The starting design was an antibody Fv modelled against a DUF4258 domain-containing protein from Actinomycetes, with both of its chains resting on the target. Every structure here is a computed model, and every binding outcome is a prediction drawn from those models, not a measurement.

Target sequence (possibly one domain of the protein): MCRTLVAGVEWTRSADKHGVPREDALYAMMHADVSSEIDGEPGEQTIVYVGHPHGQTERYLEVIAAHRPPRTIVIFHVMPLTGQFRYLLHEGEAQ

Starting Fv: VH: QVQLVQSGAEVKKPGASVKVSCKAFGYTFTNYPIHWVRQAPGQGLEWVGWIDPANGRANYAQKFQGRVTMTRDTSISTAYMELSRLRSDDTAVYYCARGDSPPYNLRIWGQGTMVTVSS VL: DIQMTQSPSSVSASVGDRVTIACRASESVIEFLNWYQQRPGKAPQLLIYAADTLASGVPSRFSGSGSGTDFTLTINSLQPEDFATYYCQQVLYKPRTFGGGTKLEIK

This is the structural model for those sequences.
Amino acid sequence: MCRTLVAGVEWTRSADKHGVPREDALYAMMHADVSSEIDGEPGEQTIVYVGHPHGQTERYLEVIAAHRPPRTIVIFHVMPLTGQFRYLLHEGEAQ
Amino acid sequence: QVQLVQSGAEVKKPGASVKVSCKAFGYTFTNYPIHWVRQAPGQGLEWVGWIDPANGRANYAQKFQGRVTMTRDTSISTAYMELSRLRSDDTAVYYCARGDSPPYNLRIWGQGTMVTVSS
Amino acid sequence: DIQMTQSPSSVSASVGDRVTIACRASESVIEFLNWYQQRPGKAPQLLIYAADTLASGVPSRFSGSGSGTDFTLTINSLQPEDFATYYCQQVLYKPRTFGGGTKLEIK
């Protein structure tokens, strides 16, 4: 059936909350234009990814995932890019 | 049966240290962080810090940096918080709570440990 | 540190009333905001996480809303067990800051 089930990727209900298809979120994460570590909890590394939902658009998504050793990724936030993370697209500026 | 059980009430003099324990039951202790939150009498909740039980790494709120140490003993599924150089304004109930999977929250709380600092 | 301001600090209400409690963050926390209920002499209990998602076992008379800096907890048709103190907490930044609390008292 699904030949490319991404092993170790888990989705919370909050990741689905804004109606972004999971495929679009995965694309944005895997082909992110930029990413940054943000404050997560111990035992994981939490990263925000900013990328496009597919190759045919200028729209951006923000995708936040917690990376837990050894290979688990928990995607818990997916939505259209907010002002909170827009600065990541402007290399060399922190505003 | 998931629960956190804390050590009993403590009375300390200013300048002393206190060490509060938090024993975990009903889950794999090393899979979830332990947060510590305190509450002075009649006051609100204040986040003190957290520890990763798997590796013992901890982070503390700036206010407590240098006075608080969080540790654990994985063989008995127990987290500890030690607060040194106690002052009267450290009088509070100290809670441990288990962090949950993202989105982050504190679903499982210990019963609290009253620490009274008096001369 | 992100400052979380709750208002009002206390409210008196009757069984059956509808009550709203506000929480304001000093910077945007997006949707990373939780609500807790604390009954006298007890540990806090999670009510709502991610701004608007009810925790398991929480009655549907509780609801949360908001994003960014402004958030609201609503209790429809107050019950006797709802007289407690309510705290918001932001969980985007360290430290995981709590609001000052809102005490809900029987009128």

Numbering is sequential along each chain and follows no antibody scheme. Heavy-chain Pro33, His35, Trp50, Asp52 and Tyr104 gathered around an acidic target loop running from Asp39 to Glu44, joined by light-chain Lys94 and Arg96. Heavy-chain Pro102, Pro103 and Tyr104 and light-chain Phe32 lay against target Phe76, on a strand. Light-chain Glu31 and Asp52 formed salt bridges with Lys17 on a target helix, while light-chain Ile30 and Tyr93 reached target Gln84.

The first mutant, light-chain Glu31Leu/Leu92Asp, was expected to be a much weaker binder than the start. Glu31, in CDR-L1, had paired with target Lys17 and hydrogen-bonded to His18, and a leucine side chain can do neither. Leu92, in CDR-L3, had only grazed the target near Asp39, where another acid might be unwelcome. The mutant could not be placed reliably, so both explanations are inferences from the starting structure.

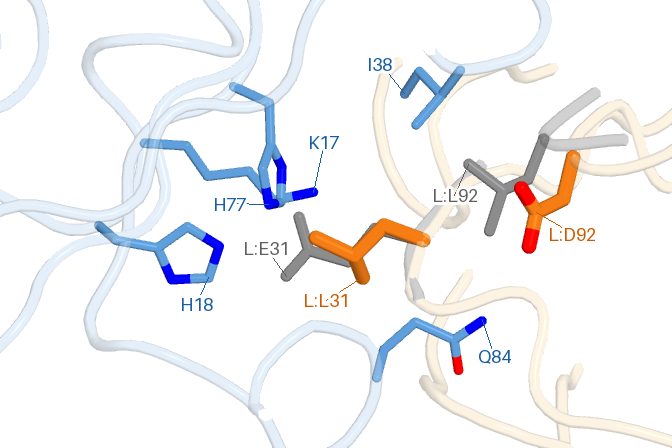
Light-chain Glu31Leu/Leu92Asp laid onto the earlier pose near target Lys17, His18 and Gln84, with old side chains gray, new ones orange and target residues blue. In every panel, a dashed line is a polar contact in that particular model; the description keeps to bonds found in a majority of the models.

Heavy-chain Pro33Ala with light-chain Phe32Leu left the modelled interaction about as strong as before. Ala33 kept target Pro42 but lost Glu41, and Leu32 kept target Phe76 but lost Ile64 and His77. Light-chain Ile30 picked up packing on His77, which may have offset some of the loss. The start remained the running best.

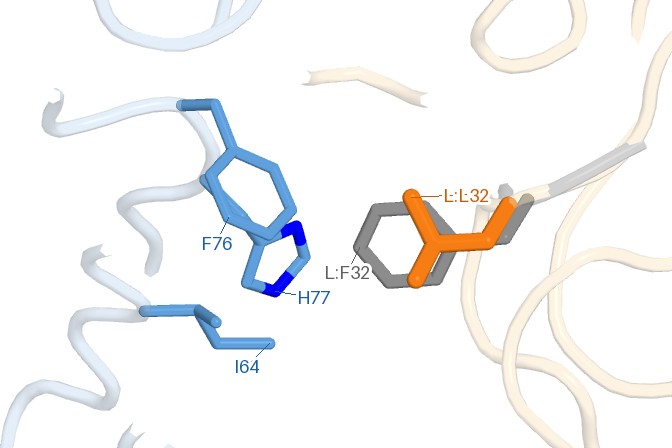
Light-chain Phe32Leu beside target Ile64, Phe76 and His77.

Heavy-chain Ser101Thr with light-chain Thr53Glu was favored by the calculation. In CDR-H3, Ser101 had hydrogen-bonded to target Arg68, which the threonine hardly reached. In CDR-L2, position 53 went from having no consistent contact to forming a salt bridge with target Arg13. This added hold on the basic helix is the likelier source of the gain, although the mutations were not tested separately. Both were carried forward.

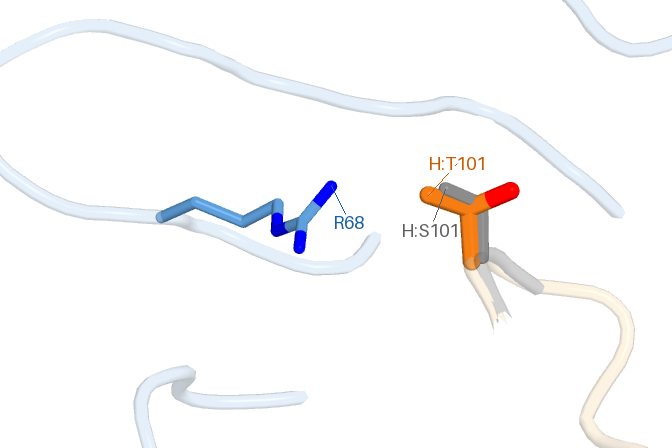
Heavy-chain Ser101Thr beside target Arg68.

Pairing heavy-chain Asp52Tyr with light-chain Val91Ala was computed to be neutral against the new running best. Tyr52, in CDR-H2, still lay on target Pro42 and replaced a hydrogen bond to the Gly43 backbone with packing. Position 91 had no lasting target contact in either form. Light-chain Arg96 lost its bonds to target Asp39 and Glu41 and found the Gly40 backbone instead. Neither mutation was kept.

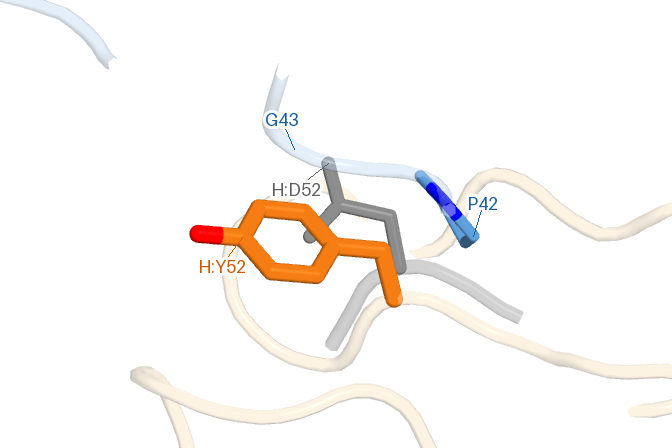
Heavy-chain Asp52Tyr with target Pro42 and Gly43.

Heavy-chain Asp52Tyr/Tyr104Arg was predicted to destabilize the complex. Tyr104, in CDR-H3, had packed against target Gly40, Glu41, Glu44 and Phe76 while hydrogen-bonding to Glu44 and Thr46. Arginine kept Glu41 and Thr46 and reached the Asp39 backbone, but gave up the rest. Since Asp52Tyr had just been part of a neutral pair, the missing ring at 104 is the probable cause. A positive charge beside the acidic loop apparently could not replace it.

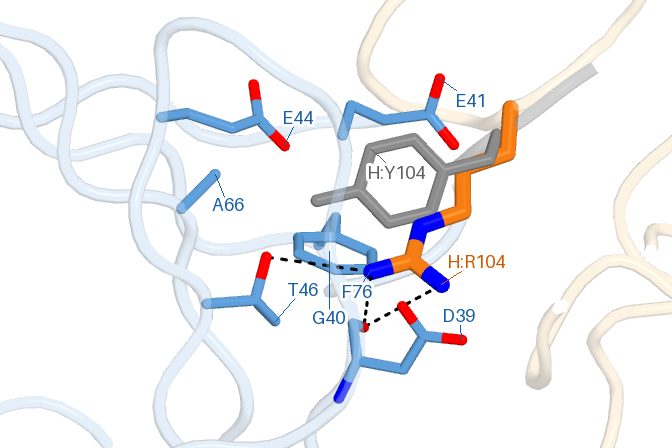
Heavy-chain Tyr104Arg among target Asp39, Glu41, Glu44, Thr46 and Phe76.

With heavy-chain His35Tyr/Tyr104Asn, the modelled interaction got much weaker, and no dependable binding geometry emerged. His35, in CDR-H1, had hydrogen-bonded to target Glu41, and a bulkier tyrosine may not fit there. Asparagine is probably too short to span the acidic loop and Phe76 as Tyr104 had.

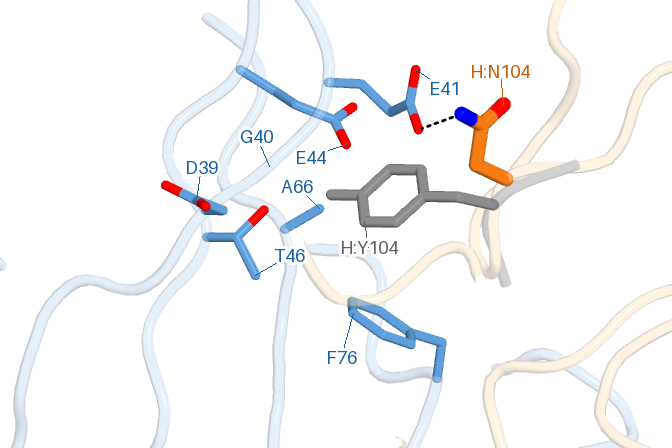
Heavy-chain Tyr104Asn with target Glu41, Glu44, Thr46 and Phe76.

Heavy-chain Pro33Ala with light-chain Tyr49Phe made no appreciable difference to predicted binding and was not kept. Alanine again held target Pro42 and let go of Glu41. Framework position 49 made no steady contact with or without its hydroxyl, although nearby light-chain Glu53 gained contacts with target Arg13 and Ser14.

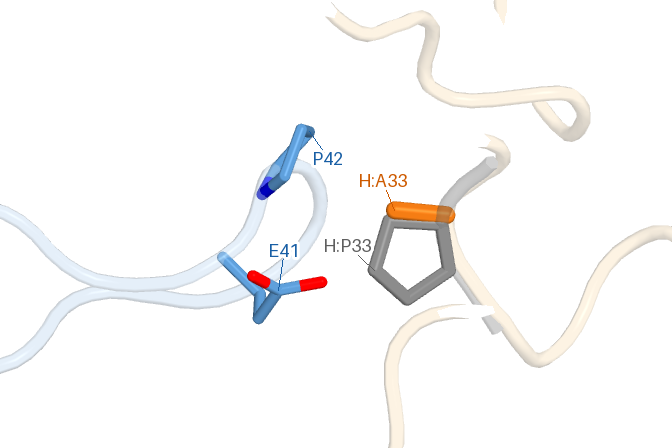
Heavy-chain Pro33Ala next to target Glu41 and Pro42.

Heavy-chain Tyr104Leu with light-chain Leu92Phe was disfavored by the calculation. Leu104 retained only the packing on target Glu41, having no hydroxyl to offer Glu44 or Thr46. Phe92 settled against target Gln84 and Phe85, which the original leucine had merely brushed, but that apparently did not make up for the tyrosine.

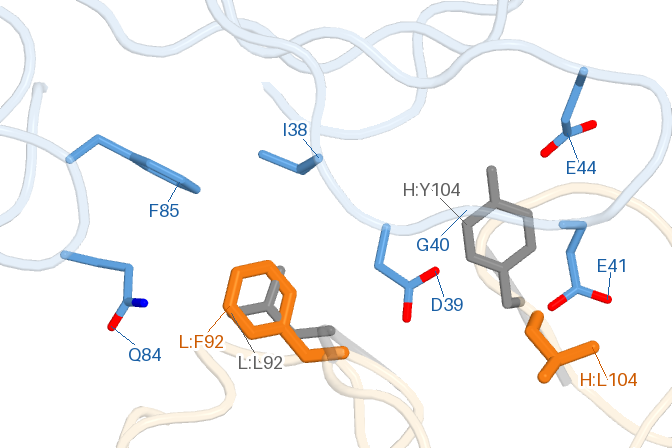
Heavy-chain Tyr104Leu and light-chain Leu92Phe with target Glu41, Glu44, Gln84 and Phe85.

Light-chain Glu53Val/Tyr93Asp was computed to be strongly unfavorable. Val53 still touched target Arg13 but could not form the salt bridge. In CDR-L3, Asp93 gave up the tyrosine's hydrogen bond to target Gln84 and put a negative charge close to target Asp39. Light-chain Arg96 also lost its bonds to Asp39 and Glu41, so repulsion at the acidic loop plausibly contributed.

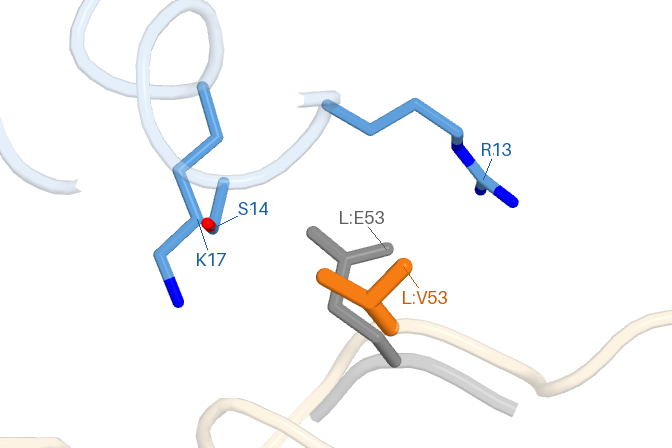
Light-chain Glu53Val near target Arg13, Ser14 and Lys17.

Heavy-chain Trp50Met with light-chain Glu53Ser was expected to give a far weaker binder. Trp50 had presented a broad ring to target Glu41 and Pro42, which flexible methionine would imitate poorly, and serine offers target Arg13 neither a charge nor much surface. Two separate patches may have loosened together, but the modelled pose was too uncertain to tell.

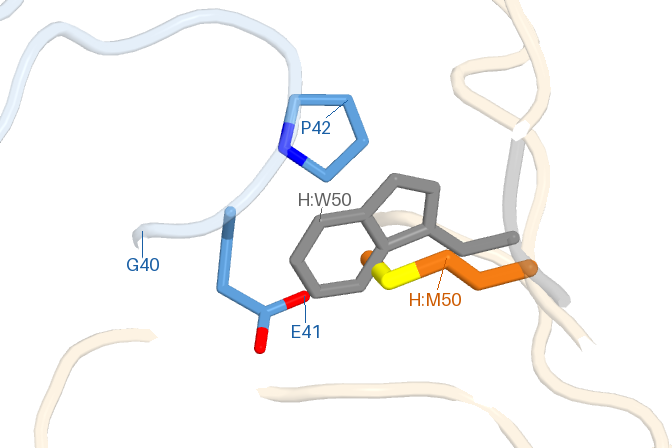
Heavy-chain Trp50Met beside target Gly40, Glu41 and Pro42.

Heavy-chain His35Asn/Ile51Trp was predicted to destabilize the complex severely. Asparagine may be too short to reach target Glu41 as His35 had. Ile51 had scarcely met target Pro42, so a tryptophan there might instead disturb the packing of CDR-H2 itself. No trustworthy pose was available to check either idea.

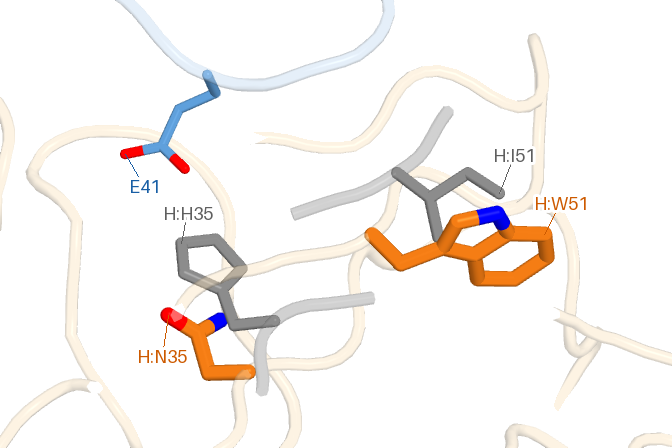
Heavy-chain His35Asn/Ile51Trp with target Glu41.

When heavy-chain Asp52Tyr was combined with light-chain Lys94Tyr, the modelled interaction got stronger. Tyr52 lay on target Pro42 and Gly43, as in earlier mutants. Tyr94 preserved the lysine's packing and backbone hydrogen bond with target Asp39, then added packing on Gly40 and hydrogen bonds to the Gly40 backbone and Glu41. Glycine leaves the backbone exposed, which can suit a flat ring. The earlier Asp52Tyr results point toward Tyr94 as the main contributor without isolating it. Both mutations entered the running best.

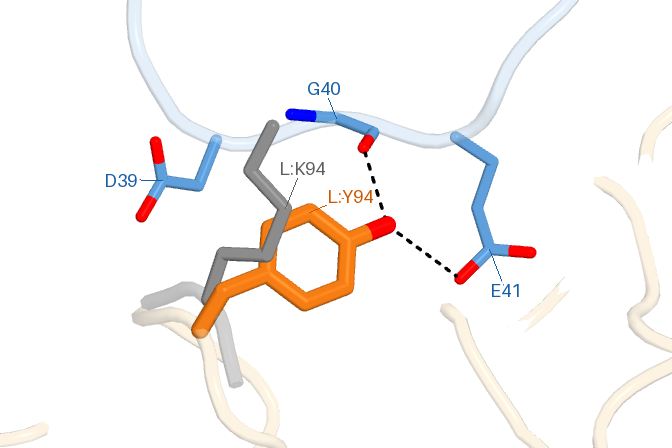
Light-chain Lys94Tyr alongside target Asp39, Gly40 and Glu41.

Heavy-chain Pro33Ala with light-chain Tyr93Lys was predicted to stabilize the complex further, and both were carried forward. The contacts do not explain this: Ala33 lost target Glu41, Lys93 lost the hydrogen bond to target Gln84, and light-chain Arg96 lost its salt bridge. Lys93 only skimmed target Asp39, though a positive charge near the acidic loop might help at longer range. That would fit the poor result for the mutant containing Asp93.

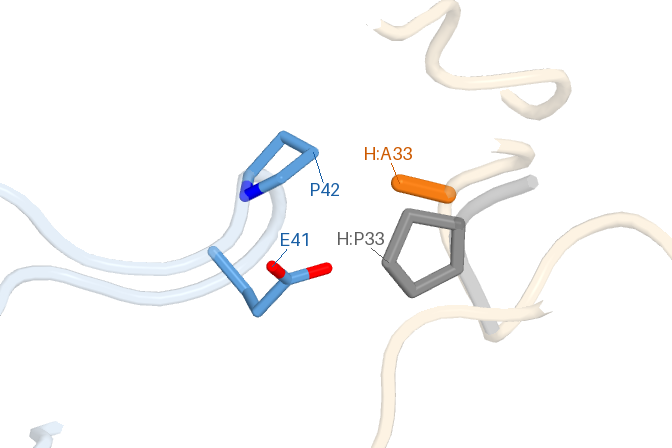
Heavy-chain Pro33Ala shown with target Glu41 and Pro42.

Light-chain Glu31Gly/Tyr94Pro was heavily disfavored by the calculation and could not be positioned with confidence. In the running best, Glu31 paired with target Lys17 and hydrogen-bonded to His18 and His77, and glycine has no side chain to do so. Proline at 94 removed both the aromatic ring and the backbone NH, probably undoing the hold on target Asp39 and Gly40.

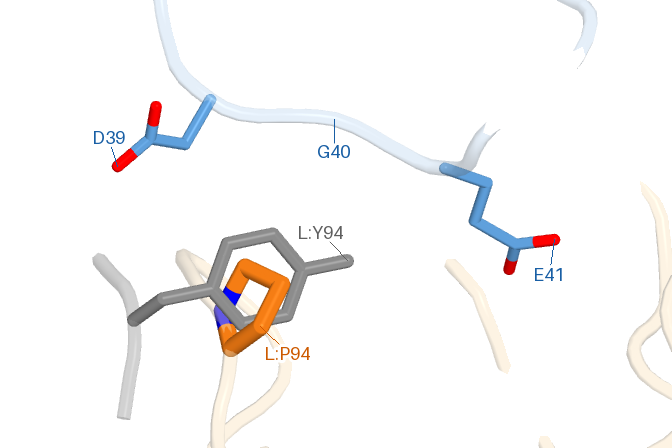
Light-chain Tyr94Pro near target Asp39, Gly40 and Glu41.

Heavy-chain Tyr52Trp with light-chain Glu31Arg was expected to be a much weaker binder. Trp52 covered target Pro42 and Gly43 just as tyrosine had. Arg31 reached the target Ser14 backbone but lost the Lys17 salt bridge and the histidine hydrogen bonds, and the backbone of light-chain Ala50 also released Lys17. Reversing the charge beside that lysine looks like the larger problem.

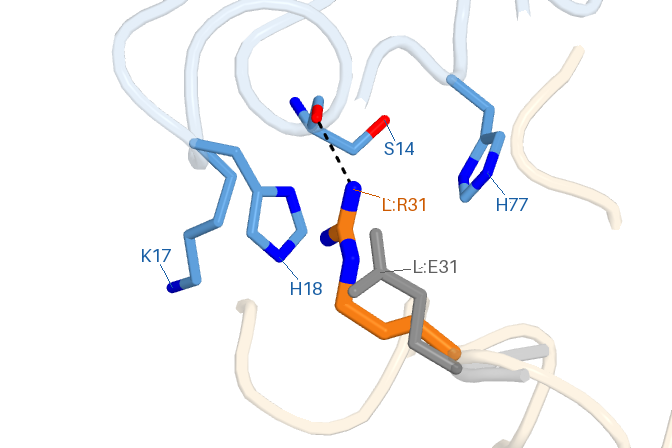
Light-chain Glu31Arg among target Ser14, Lys17, His18 and His77.

Light-chain Glu53Asp/Tyr94Arg made the modelled interaction far weaker. This happened even though Asp53 formed salt bridges with target Arg13 and Lys17, and Arg94 with target Asp39. In exchange, position 94 lost its hold on Gly40, light-chain Glu31 lost its salt bridge to Lys17, and heavy-chain Tyr104 came off Phe76. The new charge pairs seem to have been worth less than the contacts they replaced.

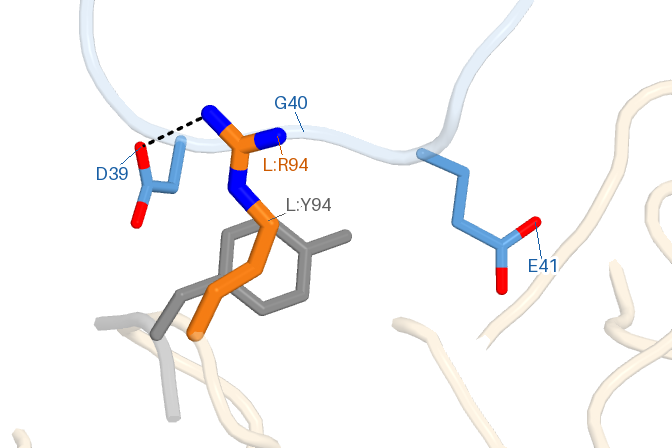
Light-chain Tyr94Arg beside target Asp39, Gly40 and Glu41.

Heavy-chain Gly99Pro with light-chain Glu53Ile was computed to be about level with the running best, which stayed unchanged. Pro99, in CDR-H3, rested on target Glu41, which glycine had hardly touched. Ile53 traded the salt bridge for packing against target Arg13 and Ser14, and heavy-chain Pro103 gained Ser14 and Phe76. Added packing may therefore compensate for the charge at 53.

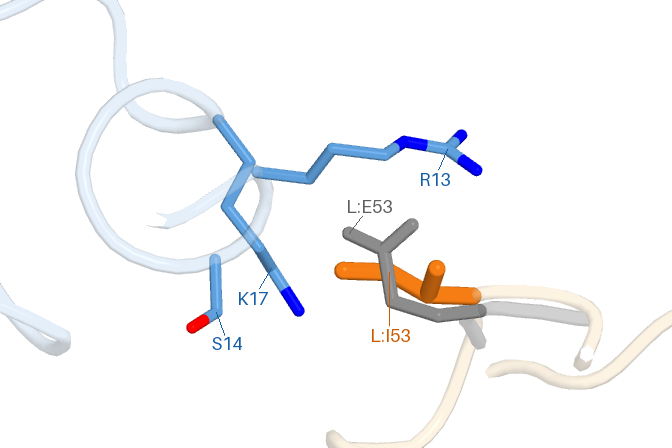
Light-chain Glu53Ile with target Arg13, Ser14 and Lys17.

Light-chain Glu31Trp/Asp52Glu was computed to be very unfavorable. Glu52 preserved the aspartate's salt bridge with target Lys17. Trp31 lay against target Phe76 and His77 and still hydrogen-bonded to His77, but abandoned Lys17 and His18. Neighbouring light-chain Phe32 lost His77, suggesting that the large ring also intruded on existing packing.

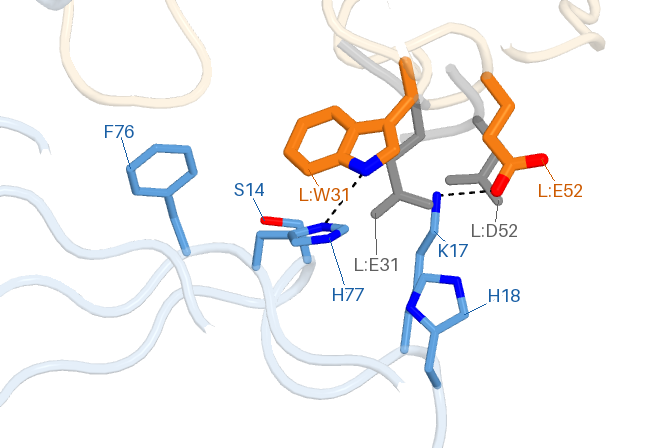
Light-chain Glu31Trp/Asp52Glu near target Lys17, His18, Phe76 and His77.

The best design overall combined heavy-chain Pro33Ala/Asp52Tyr/Ser101Thr with light-chain Thr53Glu/Tyr93Lys/Lys94Tyr, and it was expected to be a much stronger binder than the start.

Final Fv: VH: QVQLVQSGAEVKKPGASVKVSCKAFGYTFTNYAIHWVRQAPGQGLEWVGWIYPANGRANYAQKFQGRVTMTRDTSISTAYMELSRLRSDDTAVYYCARGDTPPYNLRIWGQGTMVTVSS VL: DIQMTQSPSSVSASVGDRVTIACRASESVIEFLNWYQQRPGKAPQLLIYAADELASGVPSRFSGSGSGTDFTLTINSLQPEDFATYYCQQVLKYPRTFGGGTKLEIK

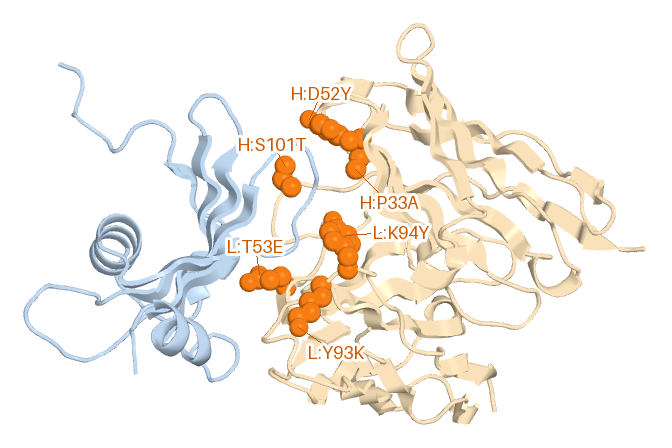
The whole final complex, with the target pale blue, the binder pale orange and side chains that differ from the start as orange spheres.

Along the target's acidic loop, the predictions favored aromatic side chains that lie against it, supported by hydrogen bonds. Heavy-chain Tyr104 linked that loop to Thr46 and Phe76, and light-chain Tyr94 covered Asp39 and Gly40. Every mutant that replaced either tyrosine, or heavy-chain His35 or Trp50, was disfavored, although each also carried a second mutation. At target Lys17, His18 and His77, the predictions favored light-chain Glu31, with light-chain Asp52 sharing the lysine. Mutants with leucine, glycine, arginine or tryptophan at 31 all fell far behind.

Other positions allowed more choice. Light-chain 53 appeared to benefit from reaching target Arg13, through glutamate's charge or perhaps isoleucine's packing. Heavy-chain 33 accepted proline or alanine, heavy-chain 52 aspartate or tyrosine, and light-chain 32 phenylalanine or leucine against target Phe76. The calculations argued against placing acids in CDR-L3 near target Asp39, where lysine at 93 was part of a favored pair, and against trading a well-seated tyrosine for arginine simply because the opposing loop is acidic.